# Reshaping a minibinder against acyloxyacyl hydrolase

An asparagine on one strand of the target offered hydrogen bonds through both its backbone and its side chain, and a loop of the starting 72-residue minibinder lay alongside it. The target was acyloxyacyl hydrolase from Acidithiobacillaceae. All structures here were generated by a model, and all effects on binding were predicted from them rather than measured.

Target sequence: MSTGVGIFNMVGAVNDDGYNHTPAELNLEYQSGTRFYGIGYMLGLLANTDGGVDGYGGLYANIALSPHWILTPEAGIGGYRQGQSKNMGSTFLFRLELGLAYQLPGKQRIGIKIAHLSNADLYRRNPGENELLITYSLPLN

Starting binder: SARARVRARYEALLAKPDRTEEDEEEIRFLRAVLENGGPPLQGPPGSDEYYPDPFSLAPPYLRLFFHLWHRV

This is the structural model for those sequences.
Amino acid sequence: MSTGVGIFNMVGAVNDDGYNHTPAELNLEYQSGTRFYGIGYMLGLLANTDGGVDGYGGLYANIALSPHWILTPEAGIGGYRQGQSKNMGSTFLFRLELGLAYQLPGKQRIGIKIAHLSNADLYRRNPGENELLITYSLPLN
Amino acid sequence: SARARVRARYEALLAKPDRTEEDEEEIRFLRAVLENGGPPLQGPPGSDEYYPDPFSLAPPYLRLFFHLWHRV
């Protein structure tokens, strides 16, 4: 189970409709223990301080770069509720994630995650948003 | 070569007397690297096991990720 705190709509994002905030974000993500050719599934939820919420699911892989350093690509799809947050041009969004974490002796992982949320130009507007998170992950067993 | 360096480190650790827990973890990792021919996969937090990465996922995903990051 992973938790993250950080910022939503950070640098490199298109700001249209007058929205130029970078609200704080809380993220919660479950990674399965089930492996299909070394790939698992994940389910996640984020909320930001402007009332934006996104629920998503997809695939992850944890790539061991050393006994301690782990690089985690993730890709998925989800549904976005704007609240008072950024208008993303659609409810349906793709999510891409890239995490880098250090695994501690107790098997917790502390790291950073960057993410990209967009509709991949499937809709007329695709402003997108980018995220930066500090993550803490712990074993469920 | 990089593979030769990994094998040399692996063999040096196997020959080491009085190995620490950290040494044992490095041995498991290096064995997985040698068997996979590159960085292996690992399970979620709490897993000690390494898995093969037959698709070599990092390079193609990194290219896609940063391509899309720049198109926003």
């Amino acid at each position: 189970m992973s938790t993250g705190v950080g910022i939503f709509n950070m640098v490199g994002a298109v700001n249209d409709d007058g929205y130029n905030h970078t609200p704080a974000e809380l993220n919660l993500e479950y990674q399965s223990g089930t492996r299909f050719y070394g790939i698992g599934y994940m389910l996640g939820l984020l909320a930001n301080t402007d009332g934006g919420v996104d629920g998503y699911g997809g695939l992850y892989a944890n790539i061991a770069l050393s006994p301690h350093w782990i690089l985690t690509p993730e890709a998925g799809i989800g549904g976005y509720r704007q609240g008072q947050s950024k208008n993303m041009g659609s409810t349906f969004l793709f999510r891409l994630e890239l995490g880098l974490a250090y695994q501690l002796p107790g098997k917790q992982r502390i790291g950073i995650k960057i993410a990209h949320l967009s509709n991949a130009d499937l809709y007329r507007r695709n402003p997108g948003e980018n995220e930066l998170l500090i993550t803490y992950s712990l074993p469920l067993n | 070569s990089a593979r030769a360096r990994v094998r040399a480190r692996y063999e040096a650790l196997l020959a080491k007397p009085d190995r620490t827990e950290e040494d044992e973890e490095e041995i498991r990792f290096l064995r997985a690297v040698l068997e996979n021919g590159g960085p292996p996969l690992q399970g979620p937090p709490g897993s000690d096991e390494y898995y093969p990465d037959p698709f070599s996922l990092a390079p193609p995903y990194l290219r896609l990720f940063f391509h899309l990051w720049h198109r926003v």

That asparagine, target N62, bonded to the backbone of binder Q42 and G43. The binder's second helix rested F29 on target residues A64 to P67, while its third helix set F65 and W69 against a largely hydrophobic surface including target L96, L98 and I114.

## Design 1: P45A

P45A, in the binder's long loop, was predicted to be harmless, ranking level with the start. Alanine lay against target R109, S137, L138 and P139 just as proline had, suggesting that the ring was dispensable in this pose. The starting design remained the running best.

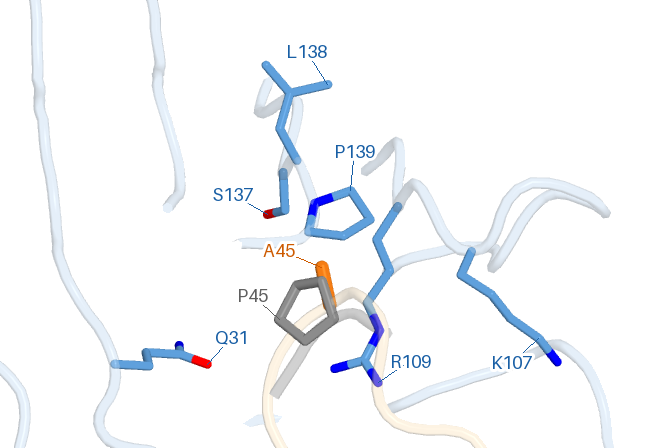
P45A near target R109, S137, L138 and P139, with the old side chain gray, the new one orange and target residues blue. The close-ups each come from a single predicted structure, whose polar contacts are dashed; the discussion ignores those that don't recur across predictions.

## Design 2: L57F

L57F, in the third helix, left predicted affinity about the same. Leucine had only grazed target I39, A61 and I63, whereas the larger phenylalanine settled against I39. That hydrophobic contact brought no clear advantage, and the mutation was not kept.

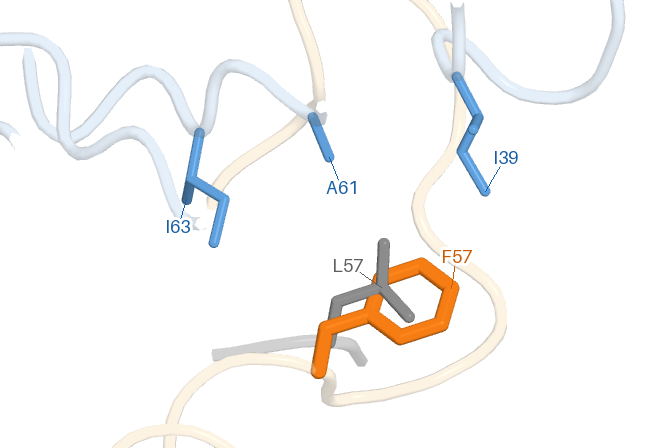
L57F beside target I39, A61 and I63.

## Design 3: L41Y and P54L

The loop mutations L41Y and P54L together ranked far worse. Binder L41 had nestled against target G38 and I63, and binder P54 had brushed target Y37, but the variant could not be placed reliably. Tyrosine may have fitted poorly, or losing proline may have loosened the loop; the two effects could not be separated.

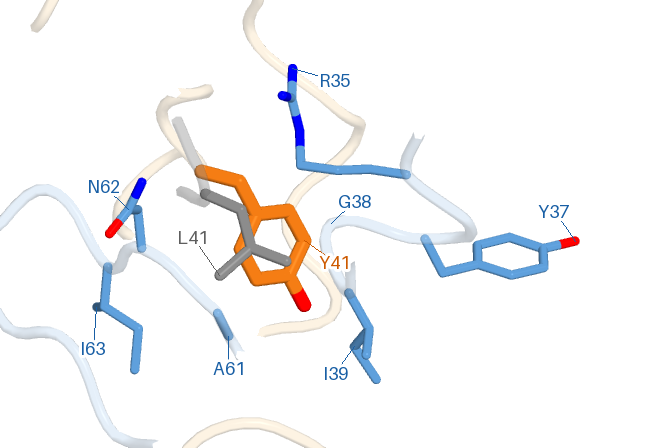
L41Y among target Y37, G38, A61 and I63.

## Design 4: L41V and Q42N

Predicted affinity fell with L41V and Q42N, which shortened neighboring loop side chains. Valine still touched target G38 but no longer reached I63. Asparagine kept the backbone pairing with target N62, although the bond to that residue's side chain disappeared. Either loss could have contributed.

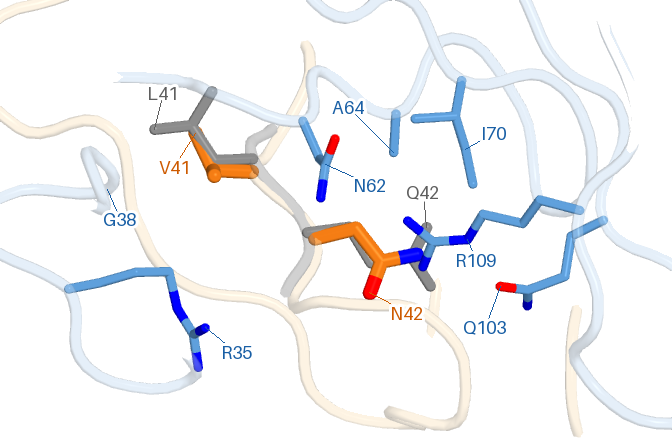
L41V and Q42N near target G38, N62 and I70.

## Design 5: P44A

P44A was computed to be favorable and became the running best. The loop proline had rested on target G33 and made a backbone hydrogen bond to target R109, while alanine hardly reached either, so the local contacts did not explain the gain. A more flexible loop may have let the third helix adjust: binder Y61, L68 and W69 gained contacts with target L96, H116 and N130, respectively.

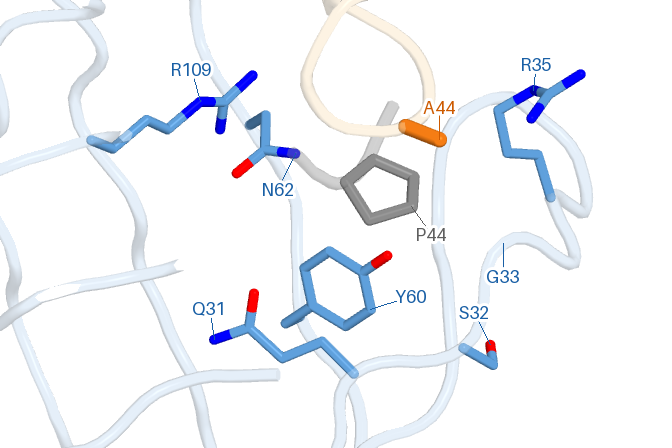
P44A near target S32, G33 and R109.

## Design 6: L57M

L57M was predicted to be very harmful. Leucine had only skimmed target A61 and I63, and methionine found no lasting partner. Further along the helix, binder Y61, F65 and F66 lost their respective contacts with target L96, A115 and I114, so the cost may have come indirectly, through the seating of the helix.

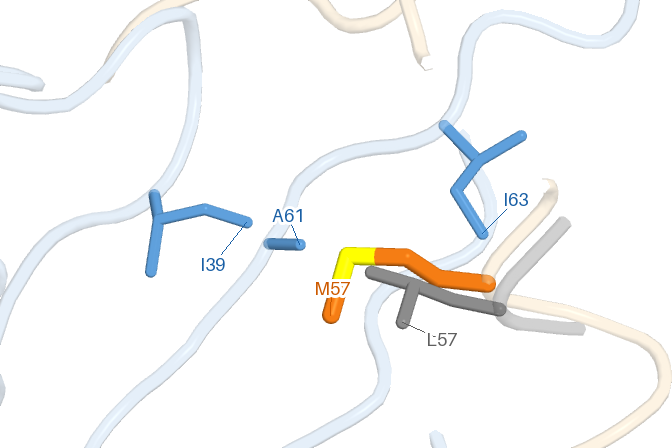
L57M beside target I39, A61 and I63.

## Design 7: Y51P

Predicted affinity rose with Y51P, which joined P44A in the running best. The loop tyrosine had hydrogen-bonded to target R35 and lain against R35 and G38, whereas proline had no persistent target contact.

The binder shifted, however. Its Q42 now packed against target N62 and I70 and hydrogen-bonded to target Q103, while its P45 left target R109 and P139. Proline restricts the backbone, so it may have helped by shaping the loop.

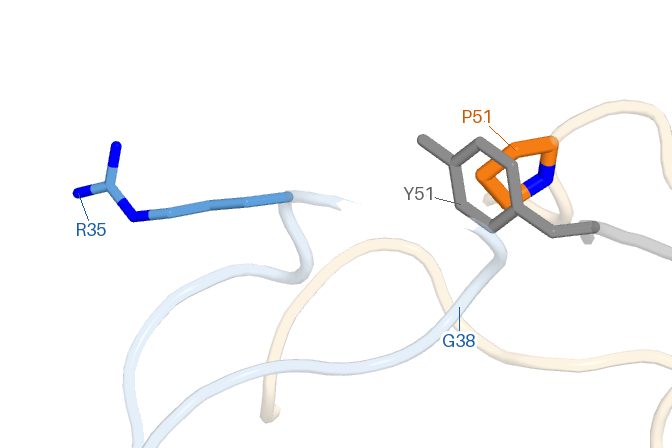
Y51P beside target R35 and G38.

## Design 8: P45A

On this new background, P45A ranked worse. Proline had been resting on target Q31, S32 and Y60; alanine went back to target R109, S137 and L138, and binder Q42 lost its new contacts. The same mutation had been neutral in design 1, so the ring seemed to matter only once its neighbor was alanine and the pose had shifted.

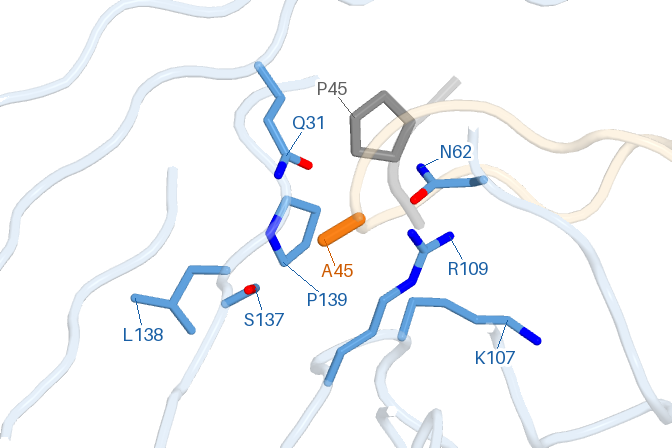
P45A near target Q31, R109, S137 and L138.

## Design 9: L62V

L62V, in the binder's third helix, was computed to be unfavorable. Leucine had spanned target I63 and L71, but valine made only glancing contact with I63. Valine is shorter and less suited to helices, and it probably could not cover this hydrophobic patch.

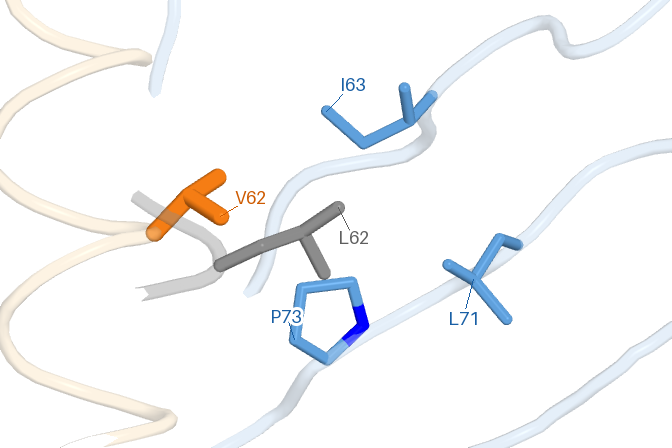
L62V facing target I63, L71 and P73.

## Design 10: L41K and Q42M

L41K with Q42M ranked far below the running best, and no dependable pose emerged. Lysine put a charge where leucine had covered target G38 and I63, and methionine lacked the amide that glutamine had offered target Q103. Both were plausible costs, but neither was tested alone.

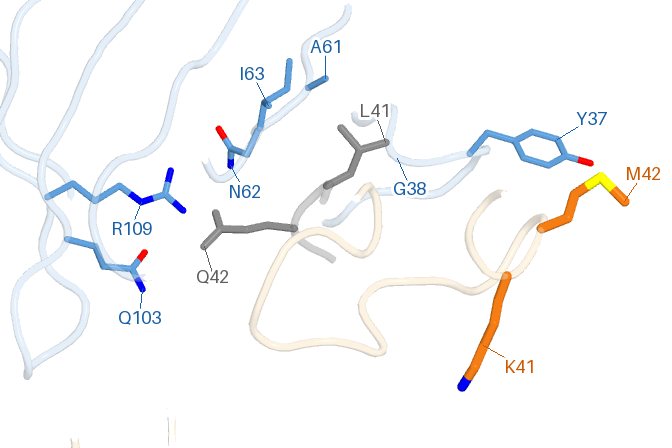
L41K and Q42M laid onto the earlier design's pose, near target G38, N62, I63 and Q103.

## Design 11: L68A

Predicted affinity fell sharply with L68A, late in the third helix. Leucine had packed against target L96, which alanine's methyl group scarcely reached. Uncovering that hydrophobic side chain was a likely cost, though the loop changed too, with binder L41 losing target I63.

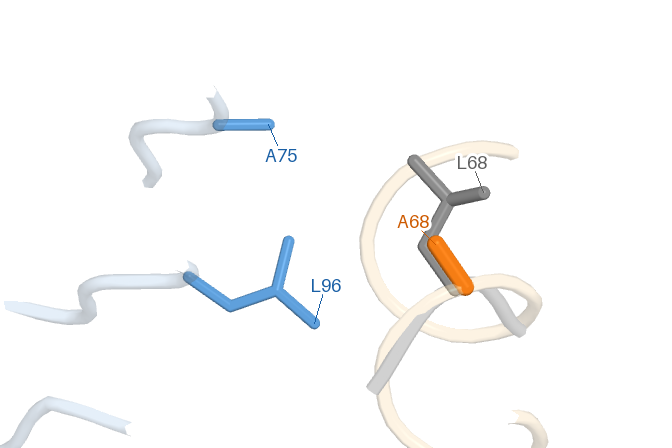
L68A facing target A75 and L96.

## Design 12: F29I

F29I, in the second helix, was computed to be highly unfavorable. Phenylalanine had lain across target A64, L65, S66 and P67, and the variant had no trustworthy placement. Isoleucine is also hydrophobic, so the ring's breadth and flatness were probably what suited this stretch.

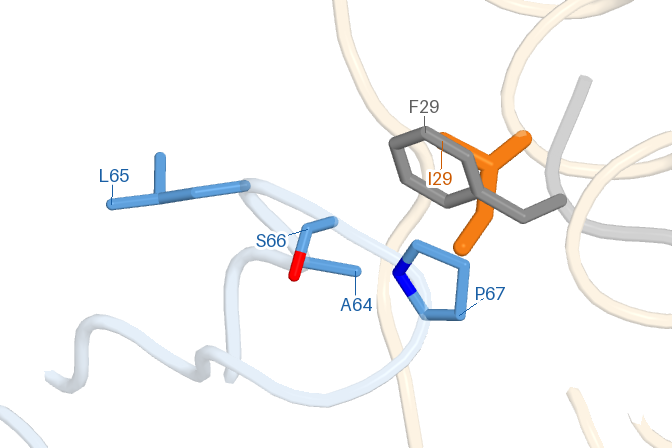
F29I laid onto the earlier design's pose, beside target A64, L65, S66 and P67.

## Design 13: L41M

L41M ranked far worse. Methionine kept contact with target G38 but exchanged target I63 for A61, and the binder loop lost hydrogen bonds to target T34 and Q103. This design isolated position 41 and suggested a need for leucine's particular length and branching, consistent with the paired mutations that had put tyrosine, valine or lysine there.

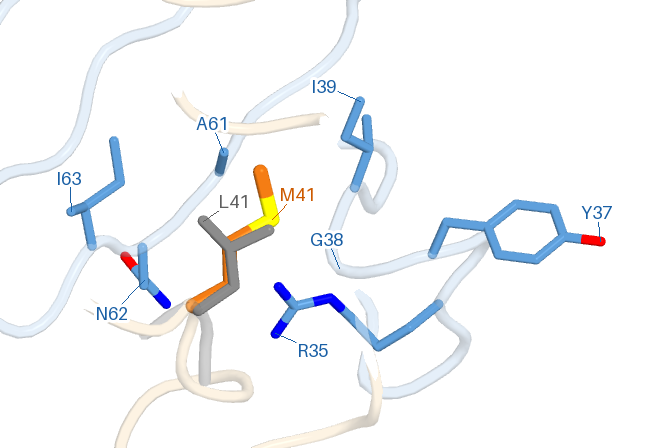
L41M among target G38, A61 and I63.

## Design 14: F65W

F65W, midway along the third helix, was predicted to be strongly harmful. Tryptophan retained packing with target P73, E97 and L98, added E74, and hydrogen-bonded to the backbone of E74 and E97, but it lost target L96. Binder Q42 also lost contacts. The bulkier ring may have unsettled the wider fit by more than its hydrogen bonds could repay.

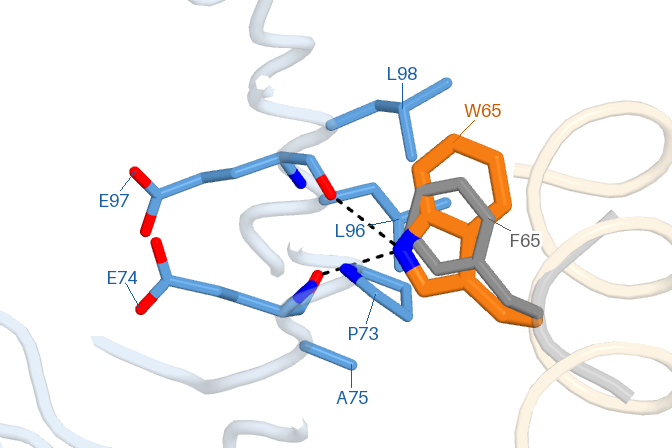
F65W against target P73, E74, L96, E97 and L98.

## Design 15: Q42V and A44P

Q42V and A44P together were predicted to be helpful and entered the running best. Valine gave up glutamine's bond to target Q103 but kept the backbone pairing with target N62 and the packing against N62 and I70. Its backbone also gained bonds to target R35 and the N62 side chain. The restored proline lay on target S32 and G33, where alanine had only brushed G33.

Valine favors an extended backbone and proline adds rigidity, so the pair may have steadied the loop along the target strand. Neither could be credited alone.

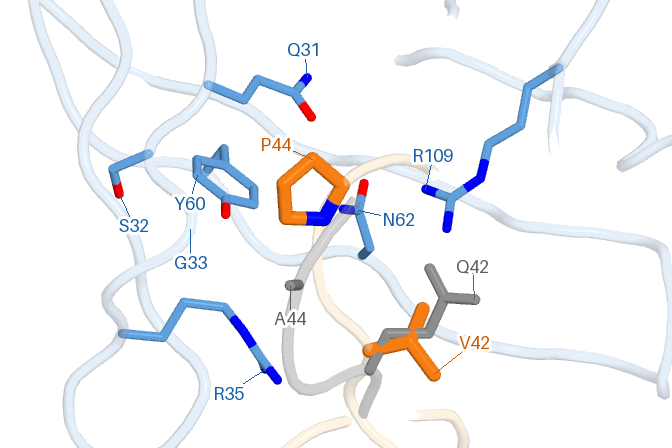
Q42V and A44P near target S32, G33, R35 and N62.

## Design 16: P40G

With the loop mutation P40G, predicted affinity fell steeply. Glycine preserved the backbone hydrogen bond to target A64 but lost proline's packing against it. The ring probably supplied both a nonpolar contact and stiffness, which glycine could not replace.

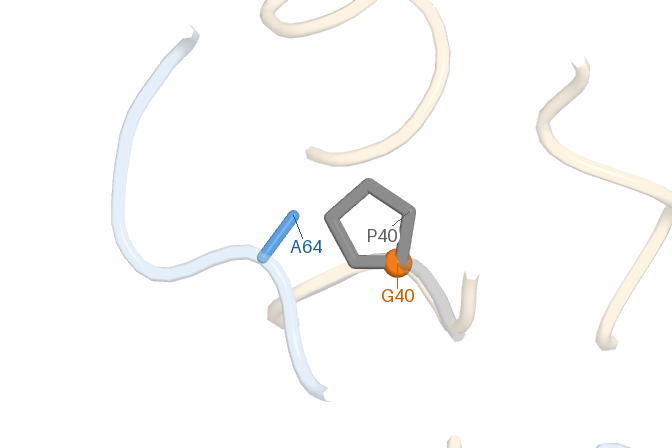
P40G beside target A64.

## Design 17: E25T and A58M

E25T in the second helix and A58M in the third ranked far worse as a pair. Binder position 25 stayed at the fringe of target P67 and H68, and position 58 still met target I63, so the direct contacts explained little. Binder P39 lost target I63 and binder L62 lost target L71, which might reflect crowding by methionine, although threonine could also have weakened its helix.

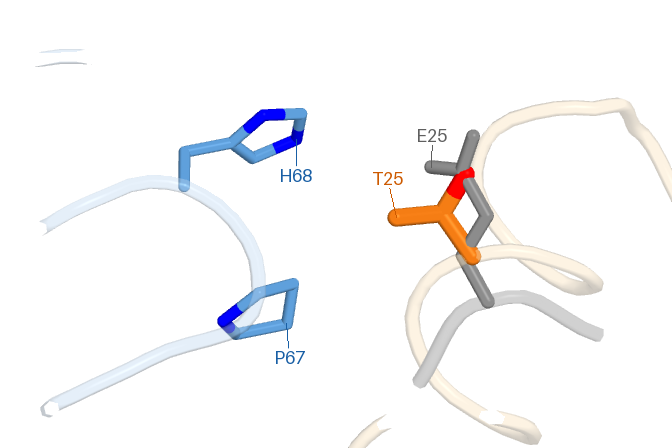
E25T near target P67 and H68.

## Design 18: F55H

F55H, in the loop before the third helix, was computed to be neutral and was not kept. Histidine leaned on target Y37 as phenylalanine had, suggesting that a smaller, more polar ring served about equally well.

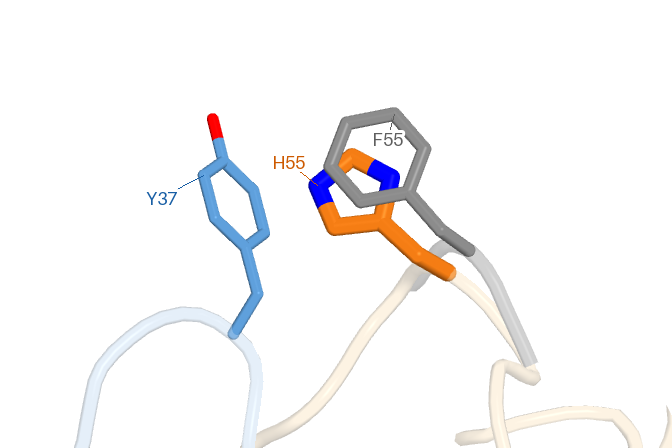
F55H beside target Y37.

## Design 19: E22Y

E22Y, in the second helix, ranked about level with the running best and did not replace it. Glutamate had hydrogen-bonded to target H68, while tyrosine made no consistent target contact. That bond apparently contributed little, as is common where water competes for polar groups.

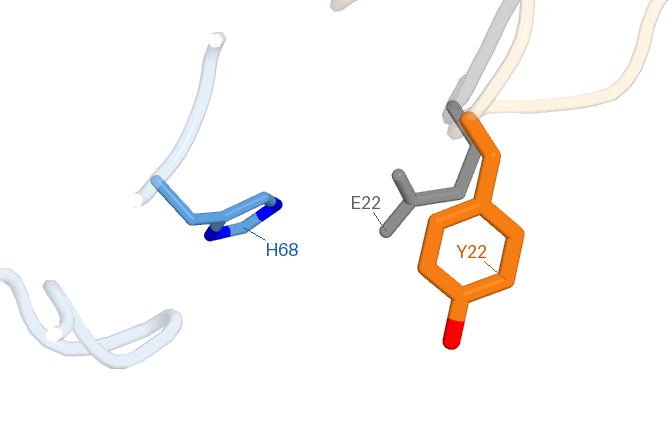
E22Y near target H68.

## The final design

Design 15 was the best overall, ranking far better than the start, with a confidently predicted interface. Because position 44 had returned to proline, it differed from the start only by Q42V and Y51P.

Final binder: SARARVRARYEALLAKPDRTEEDEEEIRFLRAVLENGGPPLVGPPGSDEYPPDPFSLAPPYLRLFFHLWHRV

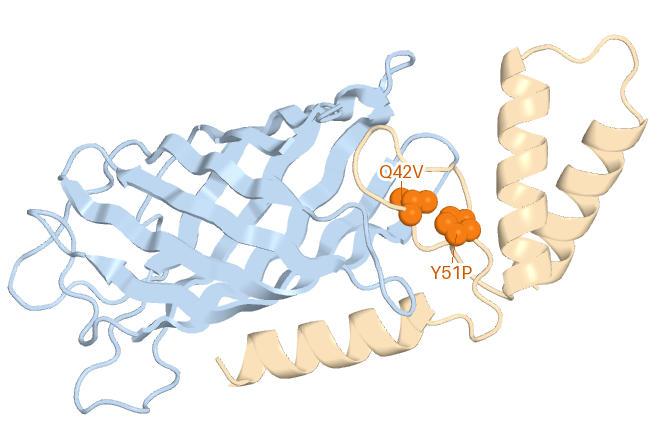
The final complex, with the target pale blue, the binder pale orange and the side chains changed by Q42V and Y51P as orange spheres.

## What this target wanted from a binder

The predictions favored a conformationally restrained loop whose backbone paired with target N62 and A64. Its best form had proline at 40, leucine at 41 against target G38 and I63, and valine at 42 together with prolines at 44 and 45. Proline at 51 helped without a steady contact of its own, and preferences at 44 and 45 appeared to depend on the rest of the loop.

On the helices, the predictions favored closely fitted hydrophobic side chains: phenylalanine at 29 across target A64 to P67, leucine at 62 on target I63 and L71, and phenylalanine at 65 and leucine at 68 on target L96. Binder positions 22 and 55 tolerated the replacements tried, and 57 accepted phenylalanine.

They disfavored shortening the binder's leucines at 62 and 68, exchanging F29 for isoleucine, enlarging F65 to tryptophan, placing glycine at 40 or methionine at 41 or 57, and combining E25T with A58M.